# Tuning a minibinder against a bacterial tetratricopeptide repeat protein

The starting design is a 69-residue minibinder that lays two helices against a bacterial tetratricopeptide repeat protein.

Target: MTTFETLAERYERGVTFFEARDYITAAELLGTVSAEEPGNLAVRMLLARAYYHSAQLGRAEQELRKAVEQDPSDAYAHLLLGRTLQRQSRHGEGQGHLRLAAALSGEAAYAAFAP

Starting design: SDEDILTEEQIEAFYDLIDAAEDLVDARPWVVENTGDEELAEALERGISRLEKVIFSLNQYVREHRPPQ

Here is the predicted structure of the unmutated complex.
Amino acid sequence: MTTFETLAERYERGVTFFEARDYITAAELLGTVSAEEPGNLAVRMLLARAYYHSAQLGRAEQELRKAVEQDPSDAYAHLLLGRTLQRQSRHGEGQGHLRLAAALSGEAAYAAFAP
Amino acid sequence: SDEDILTEEQIEAFYDLIDAAEDLVDARPWVVENTGDEELAEALERGISRLEKVIFSLNQYVREHRPPQ
């Protein structure tokens, strides 16, 4: 029996907690995975979602800004960053990202969240 | 079990409350920008800002008190 956990196993535990709606534990696990694989956008986006749903908005924003730096054309990253900024009352900056998300996805529904 | 451990029914009630709070905070830009009364908008903004803290606190509370299984 080994007590070591592989990075893949830790990621899977993070996903399990996320699906159970334990967003705080999910973020703790996924944060360590993202630190060891900083270029893994899928992990970063799940981490950001965990922060978002647990109202850790400053931390969500930090991860989402890193995500859009890694892939500036990721419509979902811009969508979630825009929503995160609006939940922080940064409506103008949030609207900019929401409009960019709509343009990148081609979906008018994303633009509907921007007045 | 411990009297501090939430029942499944209590957990569902807390998540219903969290969901309701999340709906309001997600609607913040529409609620605030579509009122024509600045005093009402400021009161709504204060209430929604307090809901953000409540969402975190409730998530933490459920995490700490759900059954260990």

Binder helix 1 runs from target R21 past R83 and R87 to F113. Helix 2 crosses target S54, A55 and I24, and its R63 forms salt bridges with target D22 and E28. All structures and outcomes here come from computational prediction rather than measurement. Each step modifies the baseline, the best design so far.

## Step 1. E22L and I55V

Binder E22 in helix 1 grazes target H53, and I55 in helix 2 rests on target A55. What do leucine and valine, respectively, do here?

Prediction: The pair is predicted to be strongly deleterious and is discarded. L22 packs against target H53 and V55 still meets A55, but contacts with target Q86 and S89 disappear. Either substitution could be responsible.

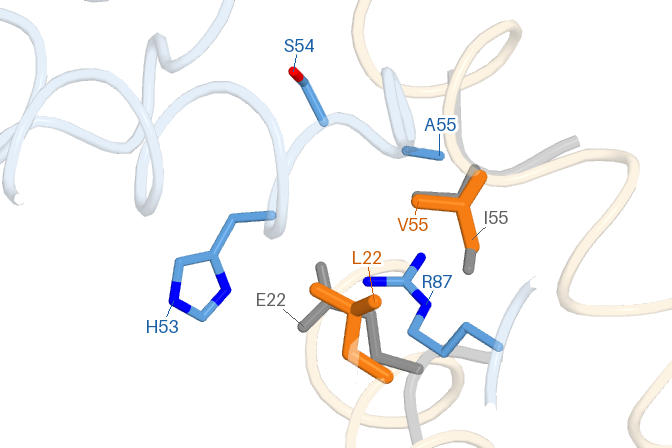
E22L and I55V near target H53, A55 and R87, with old side chains gray, new ones orange and target residues blue. Dashes in these pictures mark polar contacts in a single prediction; the description keeps to bonds found in a majority of the models.

## Step 2. Y15E and V25E

In helix 1, Y15 lies against target R21 and hydrogen-bonds to its backbone, while V25 touches target R87. What if both become glutamate?

Prediction: Binding is predicted to weaken greatly, so the baseline stands. No reliable pose emerges. Despite their charge, these arginines may favor neighbors that cover their aliphatic stems.

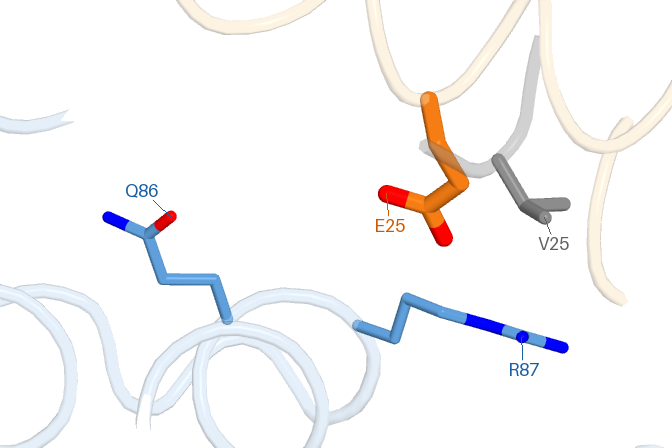
V25E near target Q86 and R87, with the variant laid onto the earlier pose.

## Step 3. D19Q and I55Y

Binder D19 in helix 1 forms a salt bridge with target R21, and I55 contacts target A55. How do a neutral amide and a large ring fare?

Prediction: The variant is predicted to bind worse and is dropped. Y55 reaches target A55 and R87, while Q19 has no stable partner. The lost salt bridge may matter, but binder E12 and D16 now pair with target R21, leaving the cause unclear.

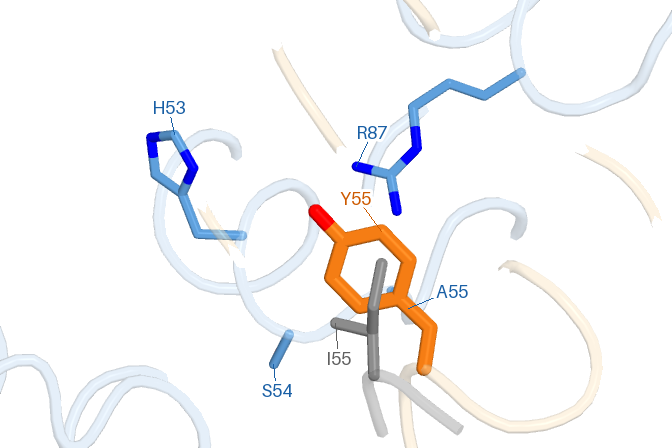
I55Y beside target A55 and R87.

## Step 4. F56Y and N59H

In helix 2, F56 sits against target I24 and Q56, and N59 against target S54. What follows from adding a hydroxyl and an imidazole ring?

Prediction: Together they are predicted to strengthen binding, and both enter the baseline. Y56 keeps the same partners. H59 packs against target Y23, I24 and S54 and hydrogen-bonds to the H53 backbone. That fuller fit may explain the gain, though neither substitution is tested alone.

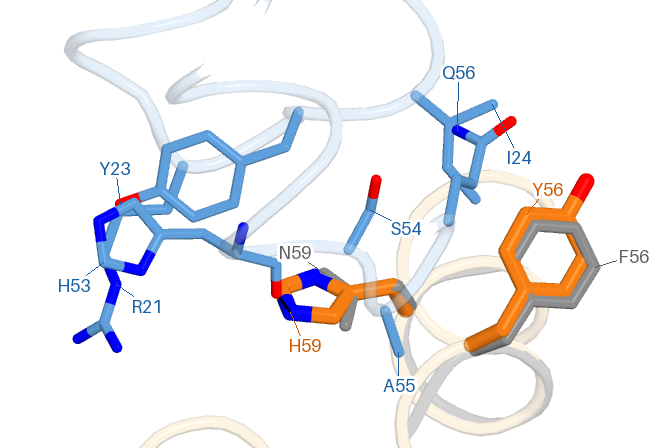
F56Y and N59H among target Y23, I24, H53, S54 and Q56.

## Step 5. H59Y and R63G

Binder H59 occupies that site by target Y23, while R63 engages target D22, I24, T25 and E28. What happens with tyrosine and glycine?

Prediction: Far weaker binding is predicted, with no dependable pose, and neither is kept. Glycine cannot form salt bridges and may destabilize the helix; tyrosine may also be too large.

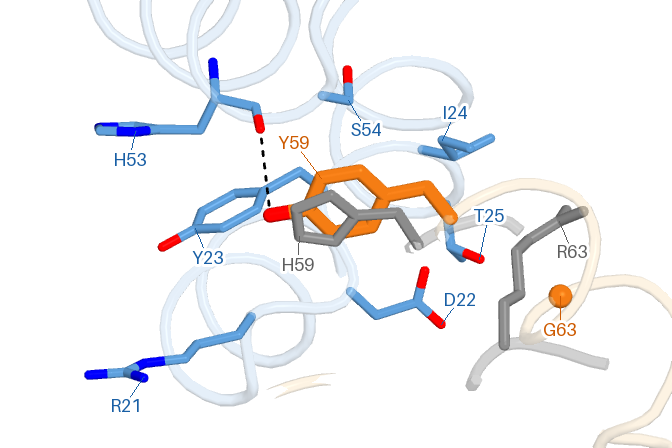
H59Y and R63G near target D22, Y23, I24, T25 and H53.

## Step 6. E22N and E52T

Binder E22 now hydrogen-bonds to target H53, E52 in helix 2 touches target L57, and both form salt bridges with target R87. What is the effect of shorter, uncharged side chains?

Prediction: The change is predicted to be highly deleterious and is rejected. The binder's placement becomes uncertain, plausibly because target R87 loses two acidic partners at once.

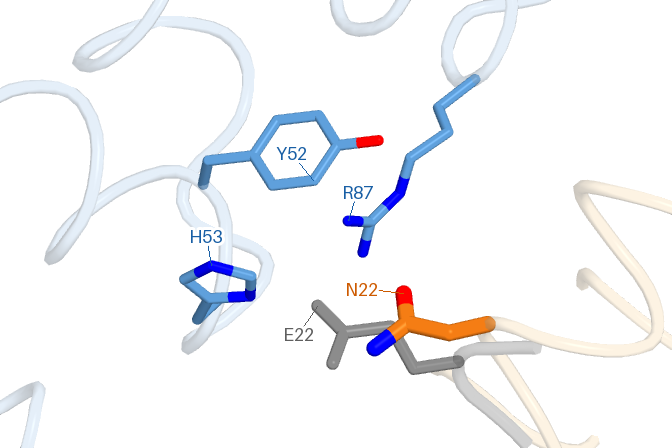
E22N near target Y52, H53 and R87, with the variant laid onto the earlier pose.

## Step 7. Y15F and Q69L

Binder Y15 packs and hydrogen-bonds at target R21, while Q69, ending the tail, has no lasting contact. What if both become nonpolar?

Prediction: This pair is predicted to be beneficial and is carried forward. F15 still covers target R21, L69 settles on target F17 and A20, and binder R66 bonds to the target A20 backbone. Anchoring the tail may help, and the tyrosine hydroxyl appears dispensable.

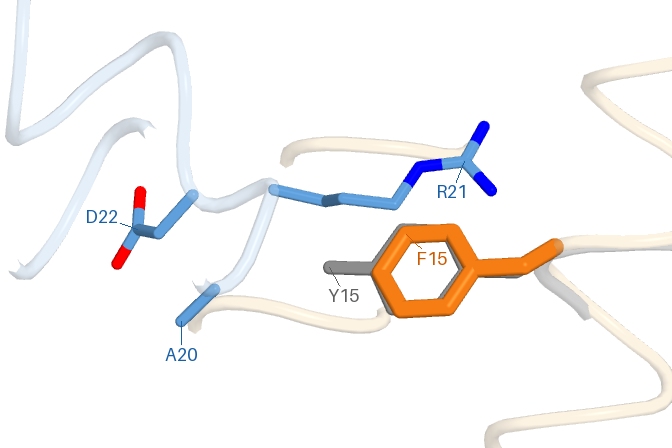
Y15F beside target A20, R21 and D22.

## Step 8. E52N

Binder E52 touches target L57 and pairs with the charge of R87. How does asparagine compare?

Prediction: The substitution is predicted to be neutral, and the baseline retains E52. N52 still meets target L57 and hydrogen-bonds to the side chain and backbone of R87, which apparently compensates for the salt bridge.

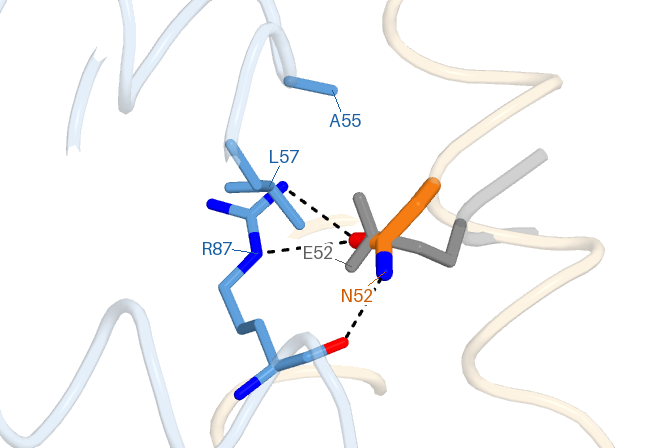
E52N beside target A55, L57 and R87.

## Step 9. P29Y and H59N

Binder P29 in helix 1 contacts target Q86, and H59 contacts target Y23, I24, H53 and S54. What comes of tyrosine at 29 with asparagine restored at 59?

Prediction: The variant is predicted to bind much worse and is set aside. The pose shifts: Y29 reaches target Q95, L98, A111 and A112, while N59 bonds to the backbone of target S54 and A55. Lost histidine packing and tyrosine's bulk could both contribute.

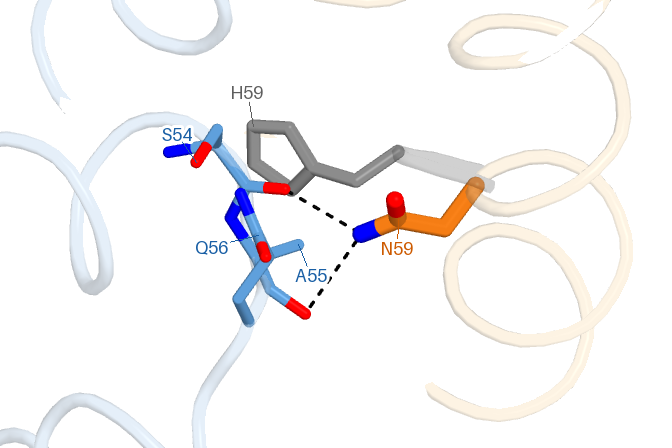
H59N near target S54, A55 and Q56, with the old binder laid onto the new pose.

## Step 10. P29I

The baseline still has P29 against target Q86. What does isoleucine do there?

Prediction: It is predicted to strengthen binding and joins the baseline. I29 nestles among target R83, L98 and Y110, and binder E22 switches from target H53 and R87 to Y52 and R83. Isoleucine probably fills this patch better than proline without tyrosine's bulk.

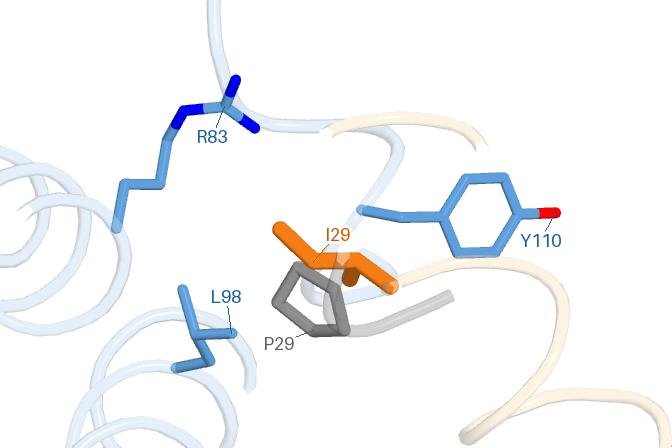
P29I among target R83, L98 and Y110, with the old binder laid onto the new pose.

## Step 11. E22W and E52Q

Binder E22 now engages target Y52 and R83, and E52 pairs with target R87. How do tryptophan and glutamine perform?

Prediction: Binding is predicted to weaken sharply, so both glutamates stay. In a shifted pose, W22 meets target H53, A55 and R87, Q52 bonds to the target R87 backbone, and I29 loses target R83 and L98. Since binder position 52 tolerates an amide in step 8, tryptophan is the likelier cause.

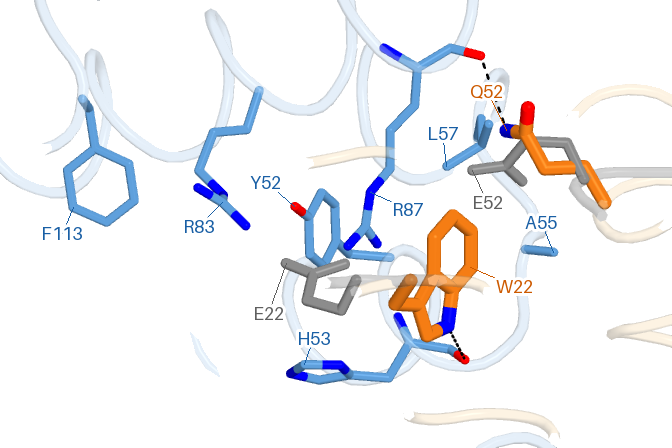
E22W and E52Q near target Y52, H53, A55, R83 and R87.

## Step 12. E52K

Binder E52 lies along target R87 in a salt bridge. What if its charge is reversed?

Prediction: Lysine alone is predicted to be severely deleterious and is not adopted. No trustworthy pose remains. Because uncharged asparagine is tolerated, repulsion from target R87 is a likelier explanation than the missing salt bridge.

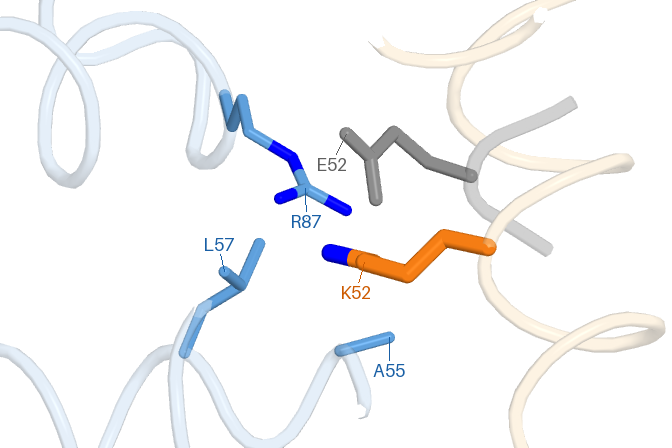
E52K beside target A55, L57 and R87.

## Step 13. F15D and R66V

Binder F15 covers target R21, and R66 in the tail bonds to the target A20 backbone. What do aspartate and valine bring?

Prediction: The design is predicted to bind far worse, its pose is unresolved, and the baseline holds. As in step 2, an acid may be a poor replacement for the ring, although both steps include a second substitution.

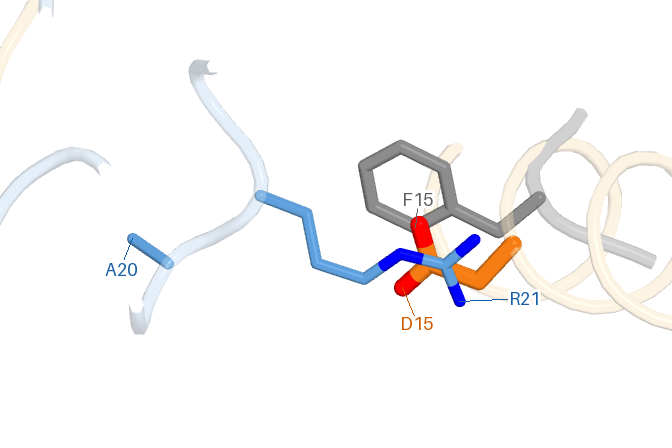
F15D near target A20 and R21, with the variant laid onto the earlier pose.

## Step 14. E22Y and E33Q

In helix 1, E22 contacts target Y52 and R83, while E33 hydrogen-bonds to target Q95 and pairs with R99. What if they become tyrosine and glutamine?

Prediction: These substitutions are predicted to weaken binding and are left behind. Y22 turns to target H53, Q33 only brushes target L98, and binder W30 and N34 lose target Y110. The missing salt bridges plausibly account for the decline.

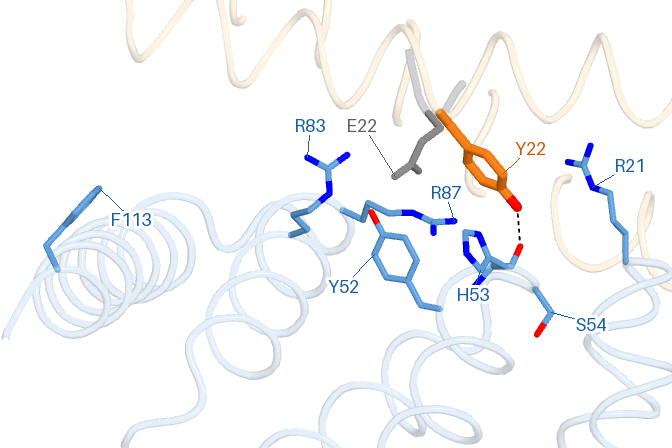
E22Y near target Y52, H53, R83 and R87.

## Step 15. R28L and L69Q

Binder R28 in helix 1 hydrogen-bonds to target H91, and L69 rests on target F17 and A20. What results from leucine at 28 with glutamine restored at 69?

Prediction: The combination is predicted to be neutral, leaving the baseline unchanged. L28 has no consistent partner, and Q69 retains target F17. Binder E22 loses target Y52 and R83, but new packing by I29 on target Q86 and R87, and by V32 on target H91, may offset the losses.

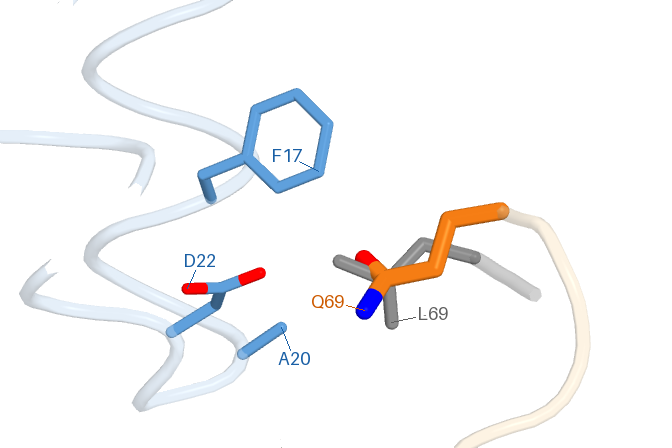
L69Q beside target F17, A20 and D22.

## Step 16. E22F and V25Q

Binder E22 meets target Y52 and R83, and V25 leans on target R87. What happens with phenylalanine and glutamine?

Prediction: Much weaker binding is predicted, and neither is retained. The binder takes a different pose, with F22 against target G96, H97 and L100, and Q25 bonded to target R99. Removing an acid and a nearby nonpolar contact probably undermines the earlier placement.

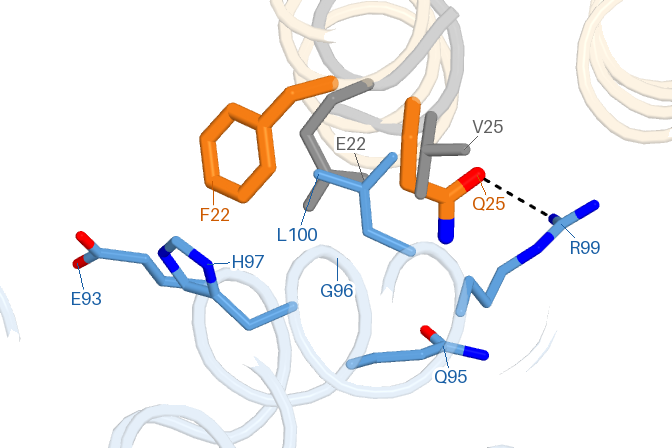
E22F and V25Q near target G96, H97, R99 and L100, with the old binder laid onto the new pose.

## What the target wants

The best design comes from step 10. It carries Y15F, P29I, F56Y, N59H and Q69L and is predicted to bind far better than the start.

Final design: SDEDILTEEQIEAFFDLIDAAEDLVDARIWVVENTGDEELAEALERGISRLEKVIYSLHQYVREHRPPL

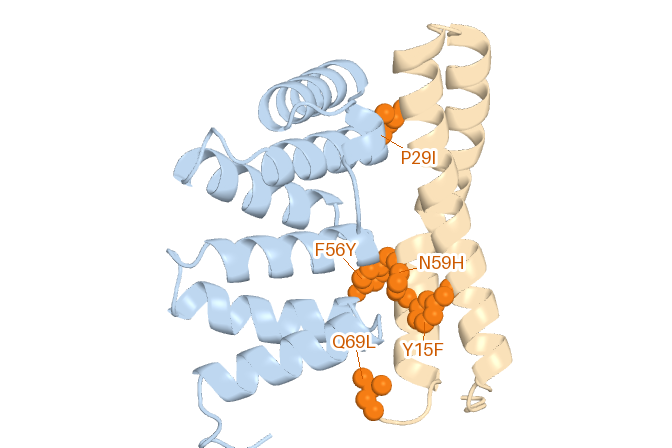
The final complex, with the target pale blue, the binder pale orange and side chains that differ from the start as orange spheres.

The predictions favor meeting the target's arginines with both acids and nonpolar packing. Binder E22, E33 and E52 pair with target R83, R99 and R87, while a ring at binder position 15 covers target R21 and valine at 25 covers target R87. Isoleucine at 29, against target R83, L98 and Y110, is the only gain traced to a single substitution.

Around target I24, the favored binder has tyrosine at 56, histidine at 59 and arginine at 63, the last reaching target D22 and E28. Binder positions 28 and 69 appear more forgiving, and 52 accepts asparagine.

The predictions most directly disfavor lysine at binder position 52. On the less certain evidence of paired substitutions, they also disfavor replacing E22, acids at 15, polar residues at 25, tyrosine at 29 or 59, and glycine at 63.